A leucine on one of the target's helices lies at the middle of this site, with another leucine and two methionines close by and charged residues around the rim. The target is a blue (type 1) copper domain protein from Alcanivorax, and the binder is a nanobody, numbered sequentially along its chain. Every structure and binding outcome here is computed, and none has been measured.

Target sequence: MAAGSALRQAGTLEPLTLQYDGQWQPQTITLPEQAARRLTLVNHSNDWHLMALGSETSLRDQALMHRLMPDLRKDFPNTRLLEAGGQATLDWRFDEPGHFAMRCMRPDHQDREAPLLITVKGPAGARR

Starting nanobody: QVQLQESGGGLVQPGGSLRLSCAASGLTFRIQAVGWFRQAPGKEREFVAMIRTSDGRTDYADSVKGRFTISRDNGKNTVYLQMDSLKPEDTAVYYCAAVAKIGYDGGYPIYKVSWGQGTQVTVSS

That central leucine is the target's L68, and the binder surrounds it with A33, F37, F47, M50 and V99. The neighbouring L64, M65 and M69 extend the nonpolar surface, and the binder's CDR3 continues onto a target loop bearing L72, D75, F76 and P77.

The first variant is A33V/D105L/Y108I. In CDR1, A33 rests against the target's L68 and M69, while in CDR3, D105 grazes R8 and Y108 lies over D75 and P77. This variant is predicted to bind far less tightly than the starting design, and it finds no reliable pose. Valine may crowd the helix, or isoleucine may fail to replace the flat aromatic ring, but the three swaps cannot be judged separately.

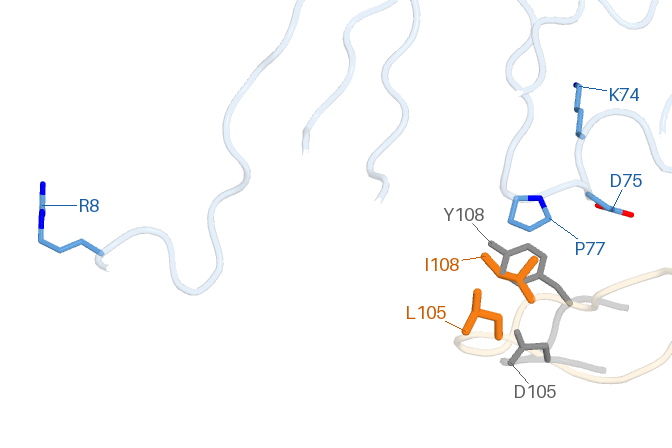
Y108I and D105L with the target's R8, K74, D75 and P77, showing old side chains in gray, new ones in orange and target residues in blue. Dashes in these pictures mark polar contacts in a single prediction; the discussion ignores those that don't recur across predictions.

T28I/Y111F pairs a CDR1 residue that has no lasting contact with one that is deeply engaged: the binder's Y111 sits among the target's M65, L72 and F76 and hydrogen bonds to D75. With these swaps, the predicted association seems to hold, and the starting design stays. I28 remains off the interface. F111 loses the hydrogen bond but keeps the nonpolar contacts and adds M69, which suggests that the ring matters more than its hydroxyl.

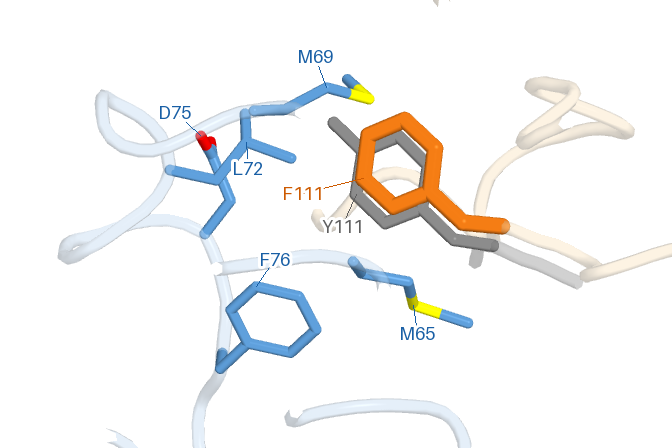
Y111F with the target's M65, M69, L72, D75 and F76.

D105K reverses the charge of the CDR3 aspartate that brushes the target's R8. Versus the starting design, this variant is predicted to be the stronger binder, and it becomes the best design so far. K105 makes no consistent contact with the target. The contacts do not explain the gain, since an acid would ordinarily be the better neighbour for an arginine.

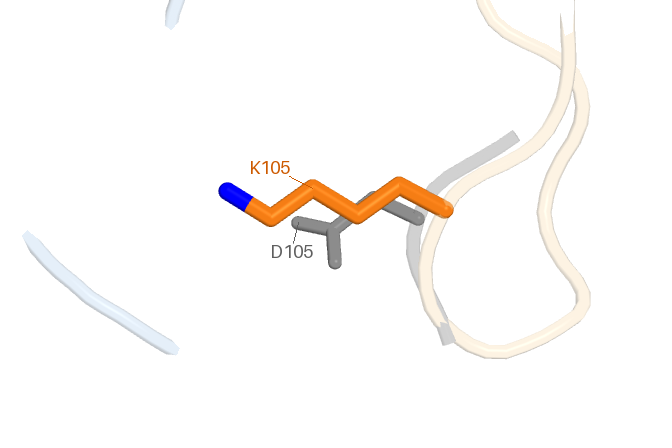
D105K, with no target residue near enough to be drawn.

Y111V puts a small branched side chain in place of the tyrosine, which here touches the target's M65, L72, D75 and F76. The swap greatly destabilizes the modelled complex, leaving no dependable binding mode. Valine is nonpolar, but it is probably too short to span the gap between helix and loop as a ring does.

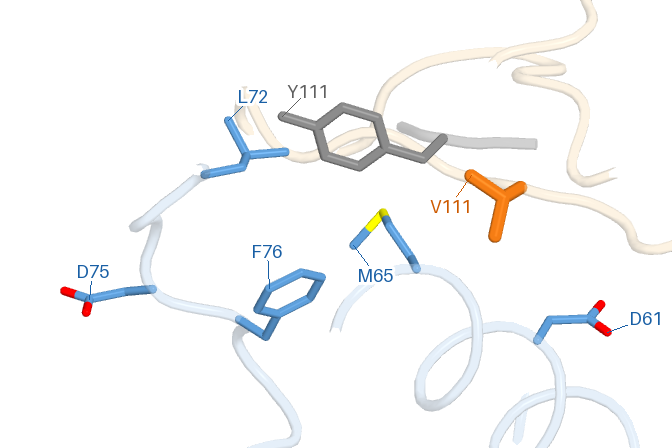
Y111V with the target's D61, M65, L72, D75 and F76.

R52V removes the CDR2 arginine that forms a salt bridge with the target's D71. Should it be adopted, the target is expected to be held about equally tightly, so the arginine stays. V52 only skims L68, and the binder's E44 no longer lies near the like-charged D111 of the target. Either the salt bridge is worth little, as is common for exposed ones, or these small changes offset its loss.

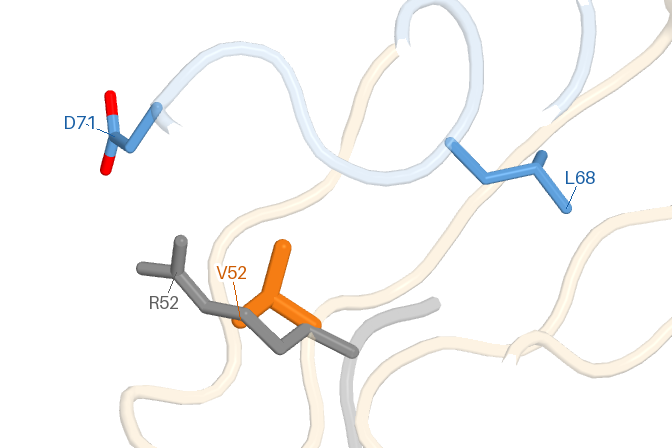
R52V with the target's L68 and D71.

G35S/A97G alters two small binder residues, in CDR1 and CDR3, that each just reach the target's L68. This binder is predicted to bind far less avidly than the best design so far, and its placement becomes uncertain. Serine may push a hydroxyl into a tight nonpolar space, while glycine removes a methyl group and loosens the backbone. Either could be responsible.

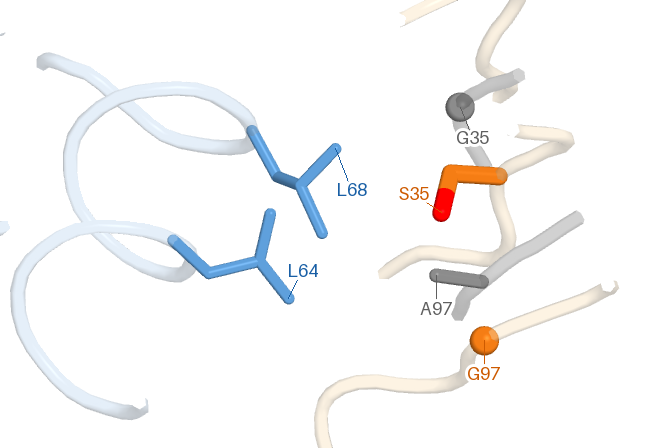
G35S and A97G with the target's L64 and L68.

V99I/K101R makes two conservative swaps in CDR3, where V99 nestles among the target's M65, L68 and M69, and K101 has no regular partner. The variant is predicted to bind less tightly than the best design so far. I99 touches the same residues, R101 stays free, and the binder's R52 now leans on M69. The extra carbon at 99 may strain an already snug fit, though the swap at 101 cannot be excluded.

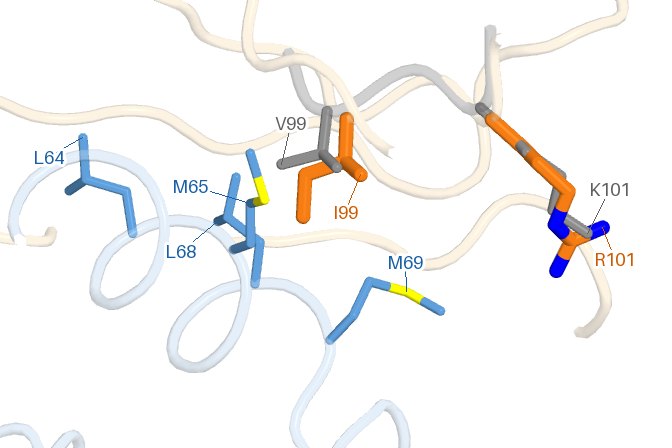
V99I and K101R with the target's L64, M65, L68 and M69.

In G35L/D59T/Y108I, the binder's G35 is at the edge of the target's L68, D59 in CDR2 has no persistent contact, and Y108 covers D75 and P77. With these swaps, the computed association seems to deteriorate sharply, and no convincing pose emerges. Leucine may simply not fit where glycine was. Y108I has also appeared in an earlier large loss, but neither variant isolates it.

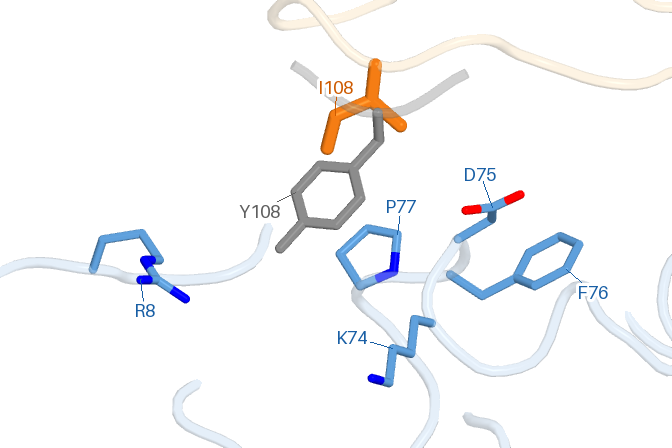
Y108I with the target's R8, K74, D75, F76 and P77, the variant laid onto the earlier design's pose.

Y111F now comes alone, on the D105K background, removing the hydroxyl that bonds to the target's D75. Versus the best design so far, the model makes this the weaker binder. F111 retains M65, L72 and F76 and picks up M69, but loses D75. The hydrogen bond may therefore have some value, although its loss went unpunished alongside T28I.

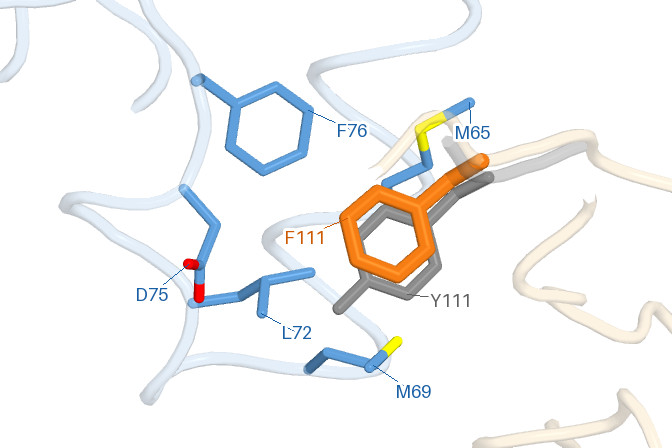
Y111F with the target's M65, M69, L72, D75 and F76.

Y111P replaces the same tyrosine, lodged between the target's M65 and the loop from L72 to F76, with proline. The predicted outcome is a severely destabilized complex without a well-defined pose. Proline lacks the reach of an aromatic side chain, and its constrained backbone may also distort CDR3.

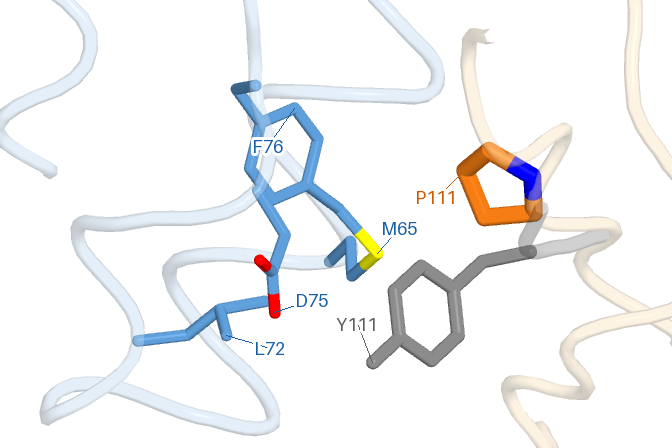
Y111P with the target's M65, L72, D75 and F76.

T28I/A97L changes the binder's noncontacting T28 together with A97, whose methyl group only just meets the target's L68. Should the pair be adopted, the target is predicted to be held more tightly, and both swaps are carried forward. L97 presses against both L64 and L68, I28 still touches nothing consistently, and the binder's E44 is no longer close to the target's D111. Leucine filling spare room against the helix is the likeliest explanation, though it is not tested alone.

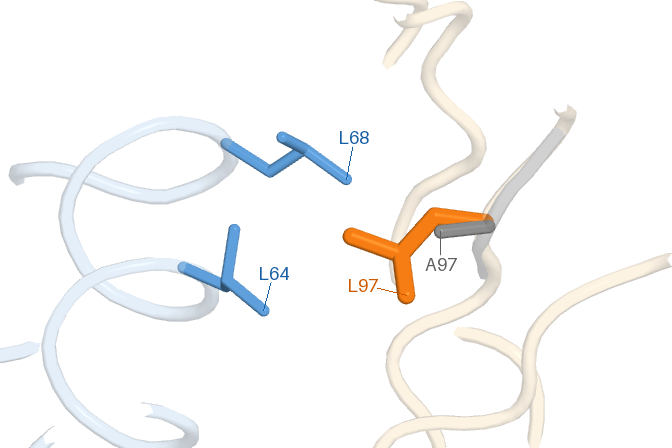
A97L with the target's L64 and L68.

Y111F/V113A takes away the hydroxyl that bonds to the target's D75 and shortens V113, a CDR3 residue lying against the target's D61 and M65. This binder is expected to bind much less avidly than the best design so far. F111 still meets M65, L72 and F76, but A113 loses D61 and hardly reaches M65. The methionine is plausibly left without enough cover on that side.

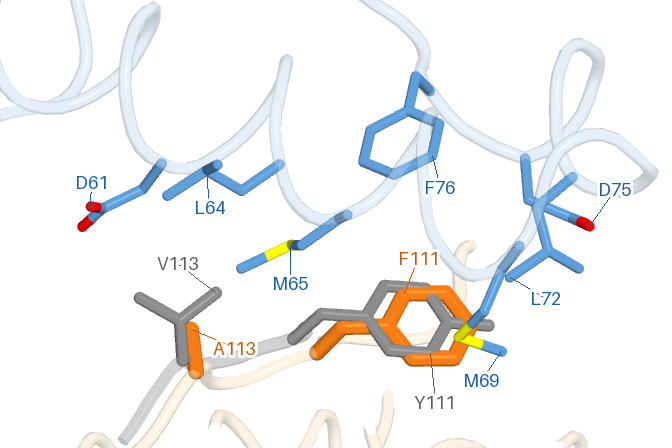
Y111F and V113A with the target's D61, L64, M65, M69, L72, D75 and F76.

Y111F by itself, now on the background containing L97, again replaces the tyrosine that bonds to the target's D75. The variant is predicted to bind about as tightly as the best design so far, which is kept. F111 contacts M65, L72 and F76, just as in the preceding variant. That comparison points to V113A as the main cause of the large loss there, and suggests that the hydroxyl's value depends on the background.

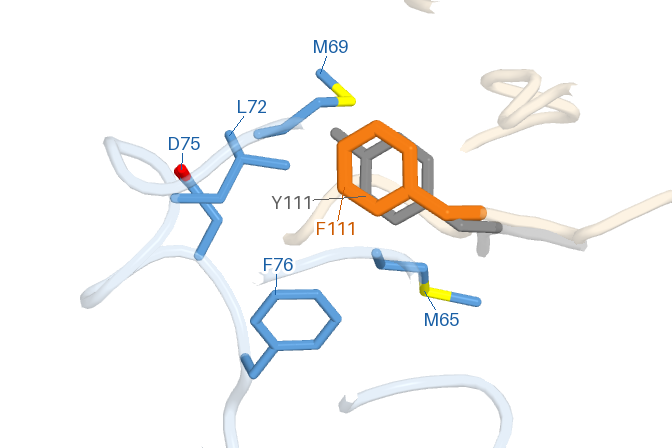
Y111F with the target's M65, M69, L72, D75 and F76.

A33V/G35N/R52Q changes three binder residues: A33 against the target's L68 and M69, G35 beside L68, and R52 paired with D71. With these swaps, the predicted association seems to deteriorate badly, and the binder has no trustworthy placement. Losing the arginine was tolerated earlier, so suspicion falls on the added bulk at 33 and 35. Each enlargement at these positions has accompanied a large loss, though always with other swaps present.

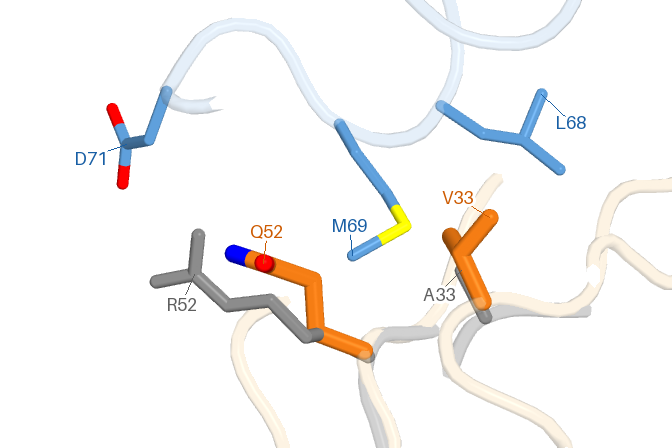
A33V and R52Q with the target's L68, M69 and D71, the variant laid onto the earlier design's pose.

D55G/Y104S/Y111F combines two residues without lasting contacts, D55 in CDR2 and Y104 in CDR3, with the tyrosine that bonds to the target's D75. Versus the best design so far, this variant is computed to be the stronger binder, and all three swaps are kept. G55 and S104 stay clear of the target, F111 touches M65, M69, L72 and F76, and the binder's E44 is again near the target's D111. Since Y111F alone brought no gain, the other swaps probably contribute, perhaps through loop shape, but the contacts do not show how.

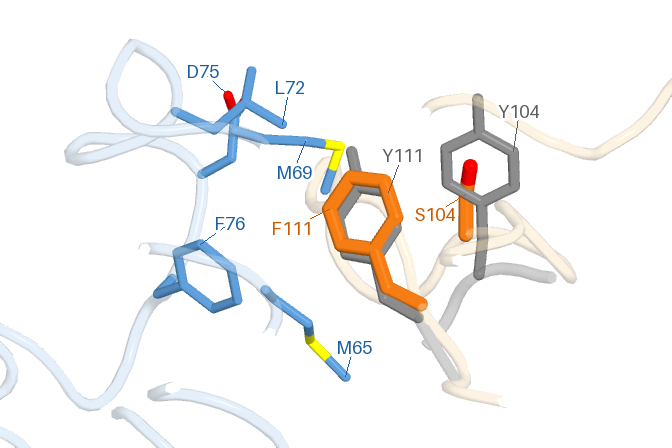
Y111F and Y104S with the target's M65, M69, L72, D75 and F76.

V99L lengthens the binder's valine among the target's M65, L68 and M69. The swap strongly destabilizes the predicted complex. L99 has the same neighbours, but the binder's F47 loses its contact with L68. A larger side chain here may wedge the helix away from the framework, which would also fit the loss seen in the variant with isoleucine.

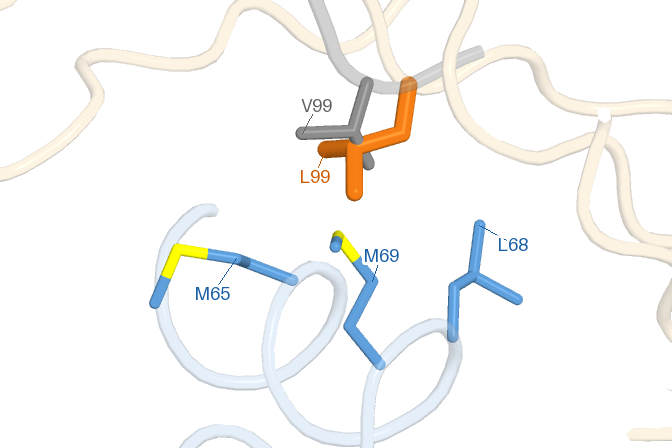
V99L with the target's M65, L68 and M69.

G106D places an acid at a CDR3 glycine that lightly contacts the target's R8. Should it be adopted, the target is expected to be held about equally tightly, and the glycine is retained. D106 also only grazes R8, with no salt bridge forming. Opposite charges at this edge apparently gain little by mere proximity.

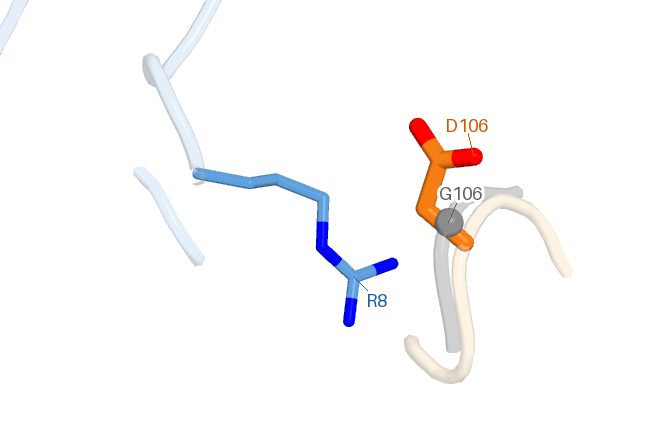
G106D with the target's R8.

F111S exchanges the binder's ring among the target's M65, M69, L72 and F76 for a small polar side chain. This binder is predicted to bind far less avidly than the best design so far, and it settles into no credible pose. As with valine and proline, the likely problem is a nonpolar hollow left unfilled.

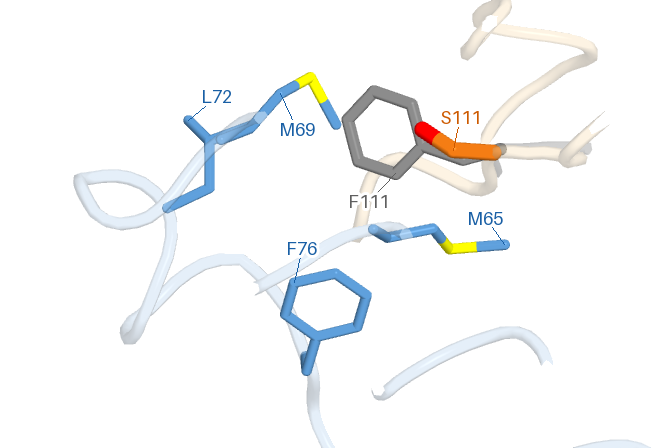
F111S with the target's M65, M69, L72 and F76, the variant laid onto the earlier design's pose.

The best design overall carries T28I/D55G/A97L/Y104S/D105K/Y111F. It is predicted to bind far better than the starting nanobody, with a confidently modelled interface.

Final nanobody: QVQLQESGGGLVQPGGSLRLSCAASGLIFRIQAVGWFRQAPGKEREFVAMIRTSGGRTDYADSVKGRFTISRDNGKNTVYLQMDSLKPEDTAVYYCLAVAKIGSKGGYPIFKVSWGQGTQVTVSS

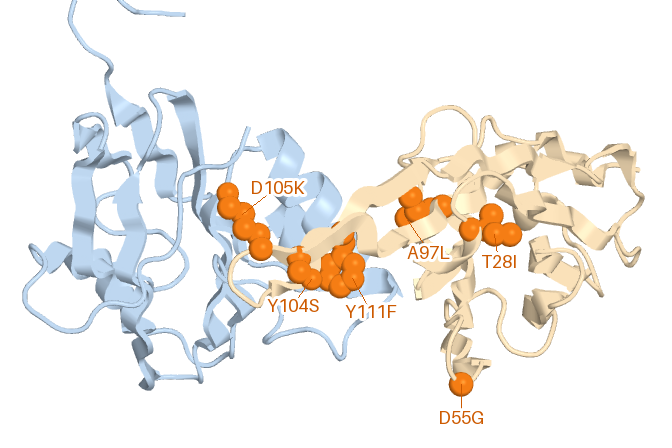
The whole final complex, with the target in pale blue, the binder in pale orange and the side chains that differ from the start as orange spheres.

What the predictions favor against this target is a closely fitted nonpolar surface around its L64, M65, L68 and M69. The binder's F37, F47, M50 and W115 supply part of that surface throughout, and leucine at 97 appears to complete it. Valine is favored over leucine, and probably isoleucine, at 99, and over alanine at 113. Position 111 needs an aromatic ring, tyrosine or phenylalanine, to link the target's M65 with L72 and F76. On less direct evidence, it is prudent to keep alanine at 33, glycine at 35 and tyrosine at 108.

Charge pairing at the rim looks less dependable. In the final model the binder's D59 pairs with the target's R67, while R52 lies against M69, and neither removing the earlier salt bridge at 52 nor adding an acid at 106 shifts predicted binding appreciably. Lysine is favored over aspartate at 105, for reasons the contacts leave open. The things to avoid are losing the ring at 111, trimming 113, and adding bulk where the binder already fits tightly against the target's L68.